# Reading a minibinder interface on a putative fatty acid–CoA ligase

The starting design was a 64-residue minibinder that laid its β-strands against a putative long-chain-fatty-acid–CoA ligase from Pasteurellaceae, possibly just one domain of that protein.

Target sequence: MKIKNRVNMNLDLHFVHRIQQQTKTRTNMTALRYKEHGLWRDISWKNFQEQLNQFSRALLAHNIDVQDKIAIFAHNMERWTIADIAILQIRAITVPIYATNTAQQAEFILNHADVKILFVGDQEQYDQALEIAHHCPRLQKIVAMKSTIQLQQDPLSYSWESFIKTGSNAQQDELTQRLNQKQL

Starting binder: MDDRNPTVTVTEDDDGAVVTHFEFPDGSELLILWYPDDGDFAMATAVDPAGHVPIRPVRVERAR

Backbone model:
Amino acid sequence: MKIKNRVNMNLDLHFVHRIQQQTKTRTNMTALRYKEHGLWRDISWKNFQEQLNQFSRALLAHNIDVQDKIAIFAHNMERWTIADIAILQIRAITVPIYATNTAQQAEFILNHADVKILFVGDQEQYDQALEIAHHCPRLQKIVAMKSTIQLQQDPLSYSWESFIKTGSNAQQDELTQRLNQKQL
Amino acid sequence: MDDRNPTVTVTEDDDGAVVTHFEFPDGSELLILWYPDDGDFAMATAVDPAGHVPIRPVRVERAR
Repeated sequence: MKIKNRVNMNLDLHFVHRIQQQTKTRTNMTALRYKEHGLWRDISWKNFQEQLNQFSRALLAHNIDVQDKIAIFAHNMERWTIADIAILQIRAITVPIYATNTAQQAEFILNHADVKILFVGDQEQYDQALEIAHHCPRLQKIVAMKSTIQLQQDPLSYSWESFIKTGSNAQQDELTQRLNQKQL
Repeated sequence: MDDRNPTVTVTEDDDGAVVTHFEFPDGSELLILWYPDDGDFAMATAVDPAGHVPIRPVRVERAR
């Protein structure tokens, strides 16, 4: 087998549709493997699509419209890719902020792009997000991407799990409509 | 500097998925899970030595 790979910094809608197609045809078959605590674990197409859809529904519960901006301030990690695909599924836009950017650089990006939700990858990014949050009037939520992040008692702060729980089947019809929009 | 070739393992599961696993000298890994009947689409998982793990759709090409 010869493998020709292109690393694409941004996912496109073609891959969103391919994932949906795979879930229909290979529902209970393995989609991918990931390494957790030194062990490779399988994720089925059904479970992978369900994680993406749970995230997309949570985003919709926070009134995220087509073309709205959602930032990820983190090193690359598994949840970065899940969030990025879930954002694209609802036709919103991912704004990457490099984990090495300063708090001031992150503040500039958040305000320039009118970011509504900020995902943070580690404690350092969370602490910086809290530092700048009162200068970002469009920012509605800060979501921690790891359970190791110690949240302050702050109205903007959510854990990954508490964010996902804000969504439900009430958003499923709108998710289905967003998923069926064609790429321009 | 370690410029040796990666260790490559290829296995096939009961569902016909071909799993190609690269293990690089620096401790990084790449695992590609591909169903040949799907043509050029597969899912890849990378693991870097710092533990950062992107999952990416990839394109694959069947050998002649």

All structures and binding outcomes here were computed, and none was measured.

The binder's third and fourth strands covered the target's A31–K35 strand and neighboring W40. The loop between them faced target R18, Q22 and R26, while the fifth strand ran past target E78, T81 and F15. Each round made substitutions in the current lead, meaning the best design up to that point, and was compared with it.

## 1. L31F

Binder L31, in the third strand, rested against target R33 and W40. Swap in L31F and the model gave a weaker binder.

Phenylalanine reached the same two residues, but binder H21 lost its contact with W40. The larger ring may have crowded a spot where several binder side chains shared one tryptophan. Leucine stayed.

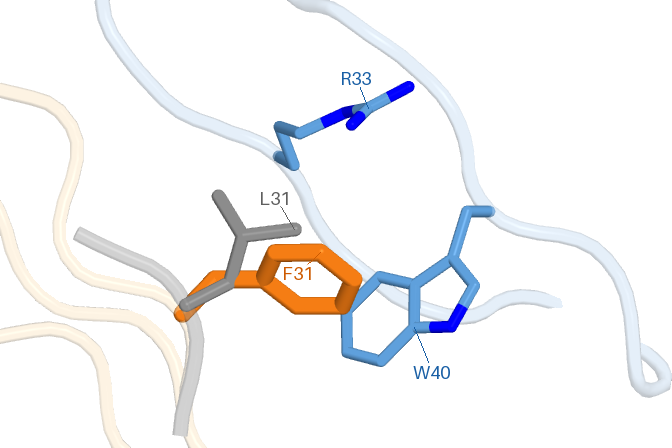
L31F beside target R33 and W40, with the old side chain in gray, the new one in orange and target residues in blue. Dashes in these pictures mark polar contacts in a single prediction; the text counts only contacts that most of the models share.

## 2. R59E

Binder R59, in the fifth strand, sat near another positive charge, target R6. With R59E, predicted affinity for the target was maintained.

The glutamate lay against target F15, and the like-charge pairing was gone. That brought no clear benefit, so the repulsion had probably cost little. R59 was kept.

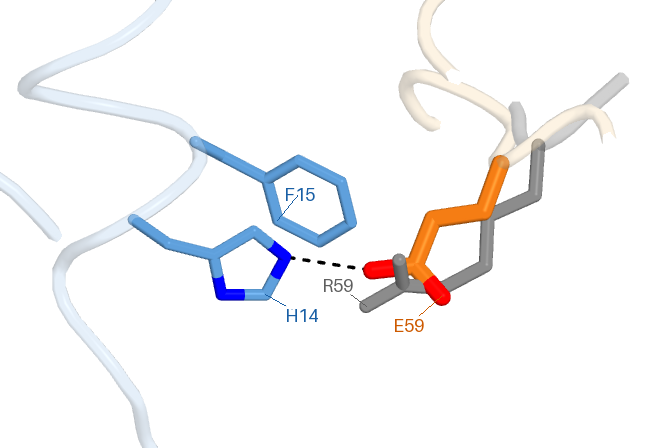
R59E near target H14 and F15, with the old binder laid onto the new pose.

## 3. F41E

Binder F41, in the fourth strand, contacted target F15, R18, Q22 and W45. Bottom line on F41E: predicted binding was essentially unaffected.

Glutamate traded that packing for a salt bridge to R18, and the pose shifted. Binder E29 gained a backbone hydrogen bond with target K35, while contacts with target M1, I3 and W40 were lost. Gains and losses may have cancelled, but the ring was evidently dispensable. The current lead was unchanged.

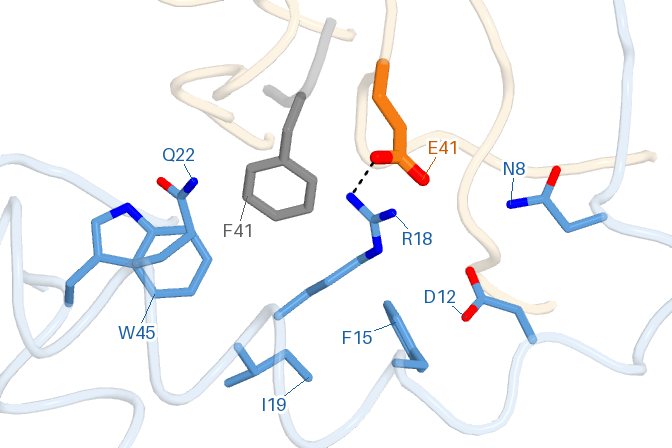
F41E among target residues including F15, R18, Q22 and W45.

## 4. F41L

The current lead still had F41 against target F15, R18, Q22 and W45. Once F41L was made, the modelled interaction was strengthened.

Leucine kept the contacts with F15 and R18, and binder T45 picked up target L32. A smaller, more flexible hydrophobe may have let the strand settle better while retaining nonpolar packing that glutamate could not supply. This became the current lead.

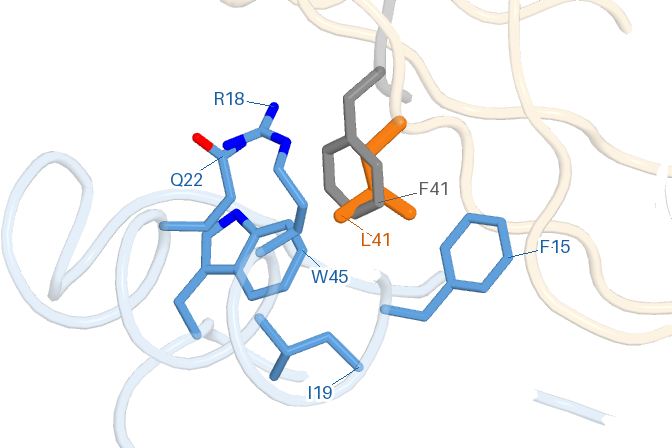
F41L with target F15, R18, I19, Q22 and W45.

## 5. A44V

Binder A44, also in the fourth strand, only grazed target L32. The A44V variant was predicted to bind less strongly.

Valine found no consistent partner, and the binder moved. It made new contacts along the target strand but lost the hydrogen bond from binder Y35 to the target T30 backbone and the salt bridge from binder D38 to target R26. The extra bulk probably disturbed how the binder sat. Alanine stayed.

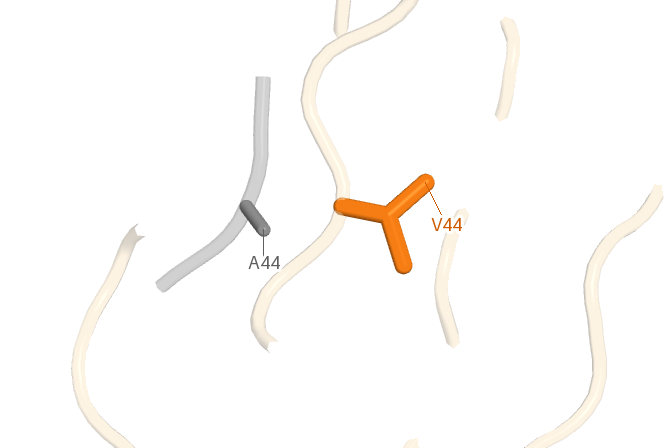
A44V with the old binder laid onto the new pose and no target residue close enough to draw.

## 6. E29Y

Binder E29, in the third strand, lay along target K35 and formed a salt bridge with it. Against the target, the E29Y variant was computed to perform worse than the current lead.

Tyrosine contacted K35 and W40 and hydrogen-bonded to the K35 backbone. However, the salt bridge disappeared, as did binder V47's contact with K35. The lysine seemed better served by an opposite charge than by added aromatic surface, and E29 was retained.

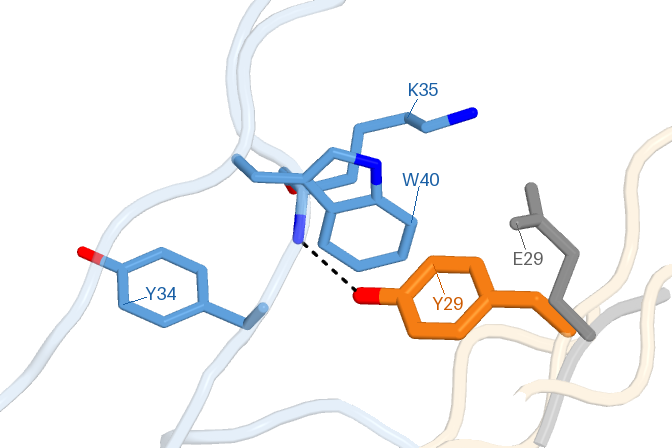
E29Y next to target Y34, K35 and W40.

## 7. Y35F

Binder Y35, in the loop after the third strand, leaned on target R26 and M29 and hydrogen-bonded to the T30 backbone. Swap in Y35F and the design ended up a far weaker binder in the prediction.

The model could not place this variant reliably, so there were no new contacts to interpret. Phenylalanine lacks only the hydroxyl, which suggested that the bond to T30 was an important anchor. The substitution was dropped.

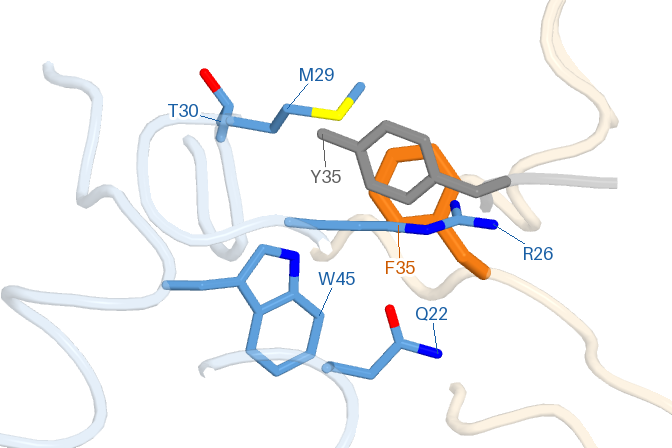
Y35F with target Q22, R26, M29, T30 and W45.

## 8. D40T

Binder D40, in the same loop, hydrogen-bonded to target H14 and formed a salt bridge with R18. For D40T, computed affinity worsened sharply.

Threonine still touched R18 and hydrogen-bonded to it, but the charge pair and the H14 bond were gone. A neutral hydroxyl was apparently a poor replacement for a carboxylate that could engage both residues. D40 stayed.

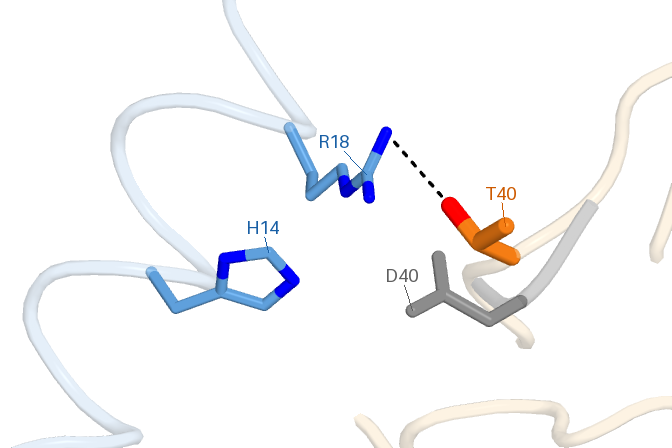
D40T facing target H14 and R18.

## 9. D38E + P54Q

Binder D38, in that loop too, made a backbone hydrogen bond to target R18 and a salt bridge with R26. Binder P54, in the fifth strand, touched target W80. Bottom line on D38E + P54Q: improved predicted binding.

E38 kept the salt bridge and lay against R26, but lost the R18 bond. Q54 contacted and hydrogen-bonded to target N76. Elsewhere, binder L33 gained target A31 and L32, while binder R56 lost a salt bridge with target D84. This comparison alone could not divide the credit between the substitutions. Both went into the new current lead.

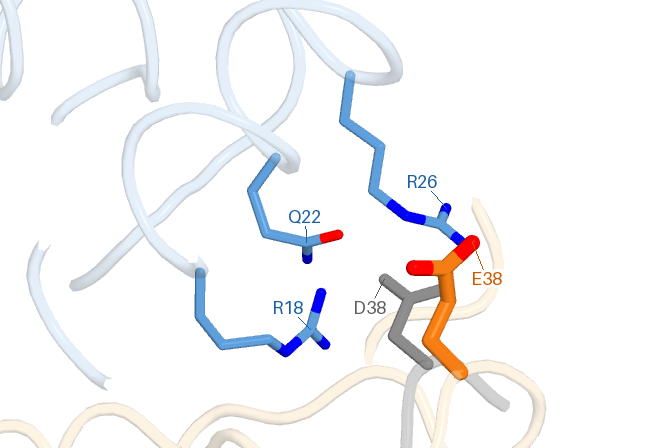
D38E, one of the two substitutions, with target R18, Q22 and R26.

## 10. I32V

Binder I32, in the third strand, had no persistent target contact in the current lead. Once I32V was made, the predicted interaction was preserved.

Valine had no lasting contact either. Both side chains are β-branched and suit a strand, so removing one carbon probably changed little. Isoleucine was kept.

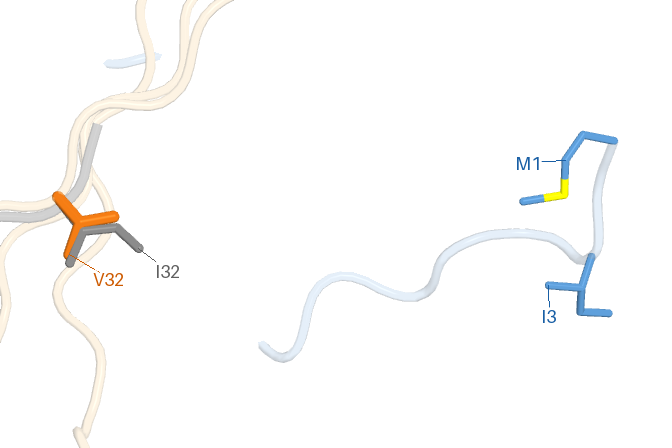
I32V near target M1 and I3.

## 11. E38D

Binder E38 lay against target R26 and paired with its charge. The E38D variant, which restored the original residue, was expected to bind more strongly.

Aspartate kept the salt bridge, recovered the backbone hydrogen bond to target R18, and both touched and hydrogen-bonded to Q22. Binder D15 also gained a backbone hydrogen bond to R26. The shorter side chain seemed to fit this polar cluster better.

This became the current lead. It differed from the round 4 design only by P54Q, so the gain in round 9 could now be assigned to that substitution.

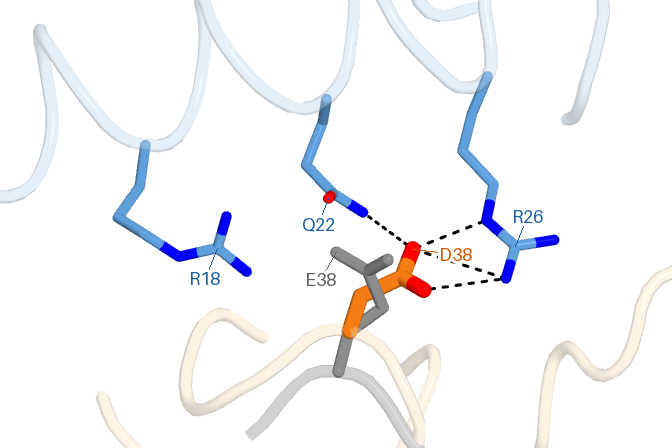
E38D with target R18, Q22 and R26.

## 12. V47A

Binder V47, in the fourth strand, sat against target K35 and W40. The V47A variant performed worse than the current lead in the model.

Alanine still reached both residues, though a lone methyl group presumably covered less of the indole and the lysine's carbon chain. Binder P57 also lost contact with target I85. Valine stayed.

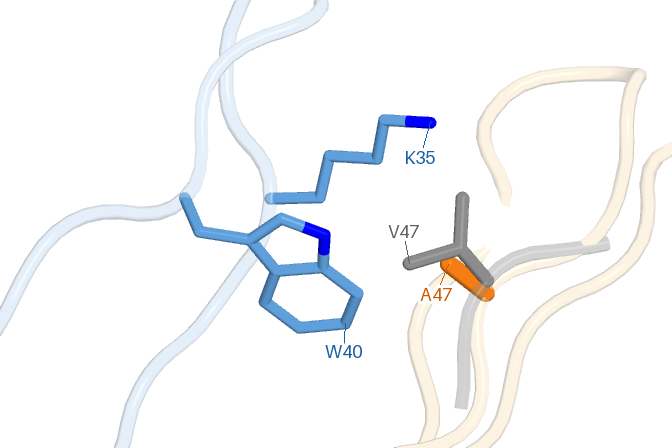
V47A against target K35 and W40.

## 13. D38E + A63L

Binder D38 engaged target R18, Q22 and R26, while A63, near the binder's C-terminus, just brushed target M1. Swap in D38E + A63L and the result was a weaker predicted binder.

E38 held on to R18 and R26 but lost Q22, and binder D15's bond to R26 vanished again. L63 found no stable contact. Round 11 had already favored aspartate over glutamate in this background, so D38E could account for the loss, leaving the effect of A63L unknown. Neither was carried forward.

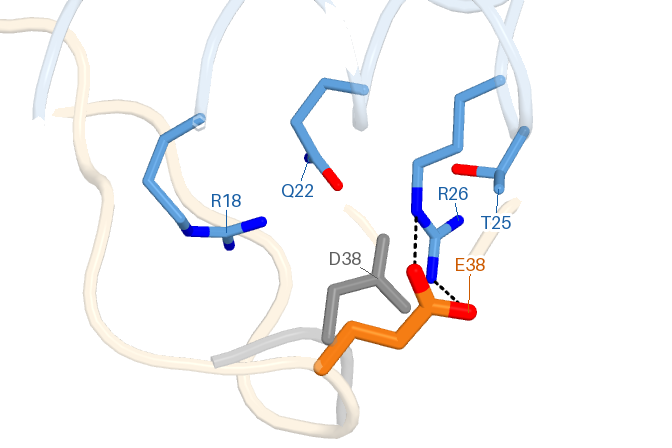
D38E, one of the two substitutions, with target R18, Q22, T25 and R26.

## 14. Q54A

Binder Q54 rested on target N76 in the current lead. With Q54A, modelled affinity held about level.

Alanine also touched N76, and binder A63 gained a contact with target K2. Since the amide was unnecessary, the benefit of P54Q probably came from removing proline, which restricts the backbone and often suits a strand poorly. Q54 was kept.

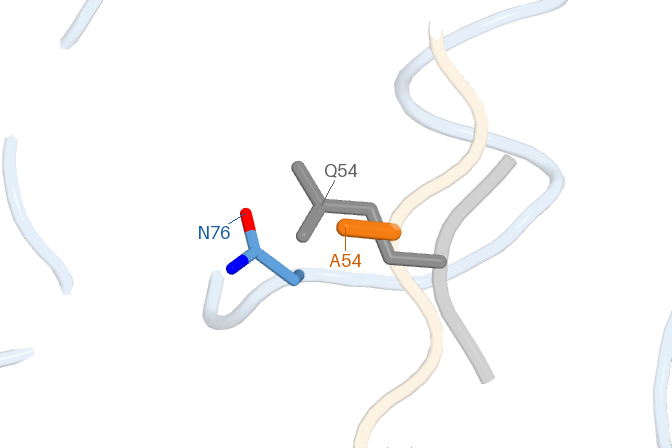
Q54A beside target N76.

## 15. D15N + T20F

Binder D15, in a loop, touched target M29 and hydrogen-bonded through its backbone to R26. Binder T20, in the second strand, had no regular partner on the target. Bottom line on D15N + T20F: no real change in predicted binding.

N15 kept both interactions, as might be expected when neither needs a charge, and F20 stayed clear of the target. Both substitutions looked neutral, although they were only tried together. The current lead stood.

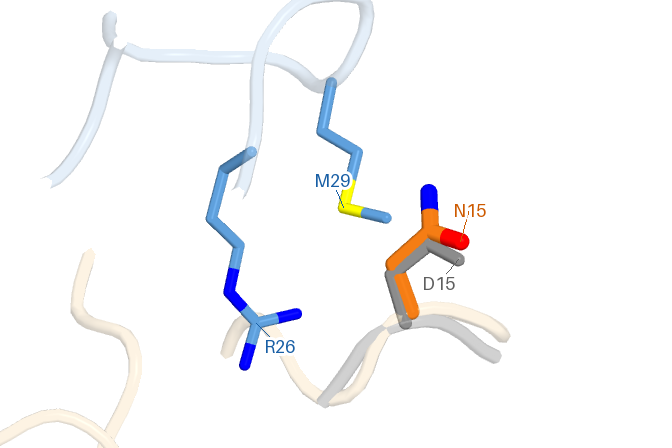
D15N, one of the two substitutions, with target R26 and M29.

## 16. P57W

Binder P57, in the fifth strand, nestled against target L11, F15 and I85. Once P57W was made, the computed interaction was undermined.

Tryptophan kept F15 but reached toward target R18 and W45 in place of L11 and I85. Binder D38 lost its packing against target Q22, and binder D40 lost its bond to H14. The large ring probably intruded on the site used by the acidic loop. Proline stayed.

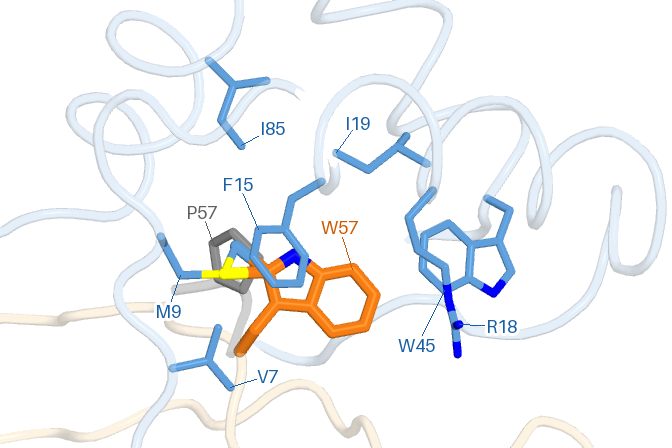
P57W among target residues including F15, R18, W45 and I85.

## 17. Y35F

In the current lead, binder Y35 lay against target R26 and still hydrogen-bonded to the T30 backbone. The Y35F variant was predicted to bind far less strongly.

This time the contacts could be read. Phenylalanine touched R26 and M29, but the T30 bond was absent, and binder D15 lost its bond to R26. A large drop in two backgrounds, here with the ring still in contact, pointed to the hydroxyl as the key feature. Tyrosine was retained.

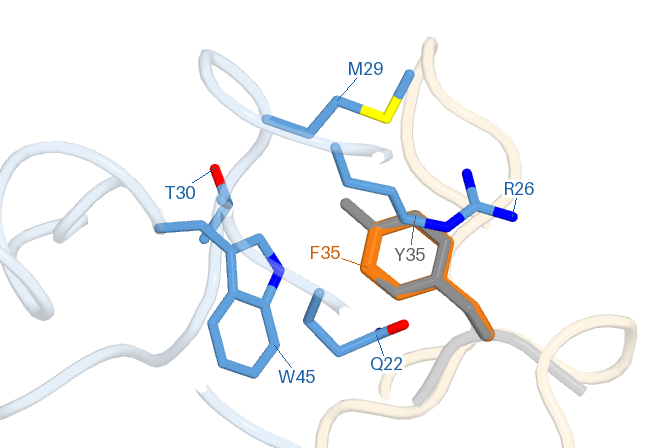
Y35F shown with target Q22, R26, M29, T30 and W45.

## The best design and what the target wants

The best design came from round 11 and differed from the start by F41L + P54Q. It was predicted to bind far better than the starting design, with a confidently modelled interface.

Final binder: MDDRNPTVTVTEDDDGAVVTHFEFPDGSELLILWYPDDGDLAMATAVDPAGHVQIRPVRVERAR

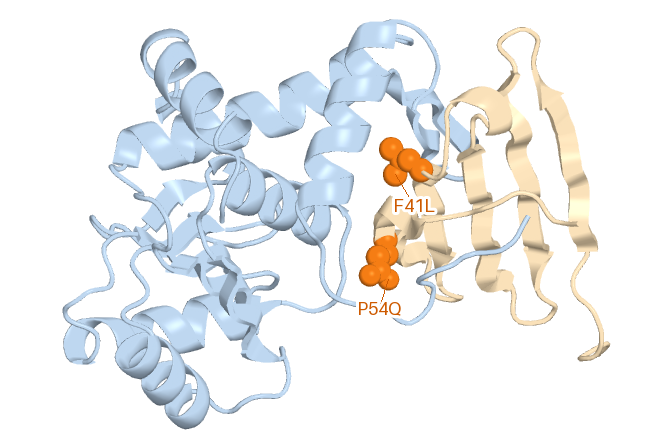
The final complex, with the target in pale blue, the binder in pale orange and side chains that differ from the start as orange spheres.

The predictions favored precise polar contacts from the binder's loop: tyrosine at 35 for the target T30 backbone, aspartate at 40 for target H14 and R18, and aspartate over glutamate at 38 for target R18, Q22 and R26. Removing the Y35 hydroxyl or the D40 carboxylate was most costly.

Along the strands, they favored modest hydrophobes. Binder L41 suited target F15, R18, I19 and W45, binder L31 and V47 suited target W40, and binder P57 suited target L11, F15 and I85. An acid at binder 29 complemented target K35. Binder M43, against target A31, L32, W45 and F48, was also part of the interface but was never varied.

The substitutions tried at binder 15, 20, 32 and 59 made little difference, and 54 accepted glutamine or alanine. The predictions argued against proline at 54, large aromatics at 29, 31 and 57, added bulk at 44, and trimming 47 to alanine.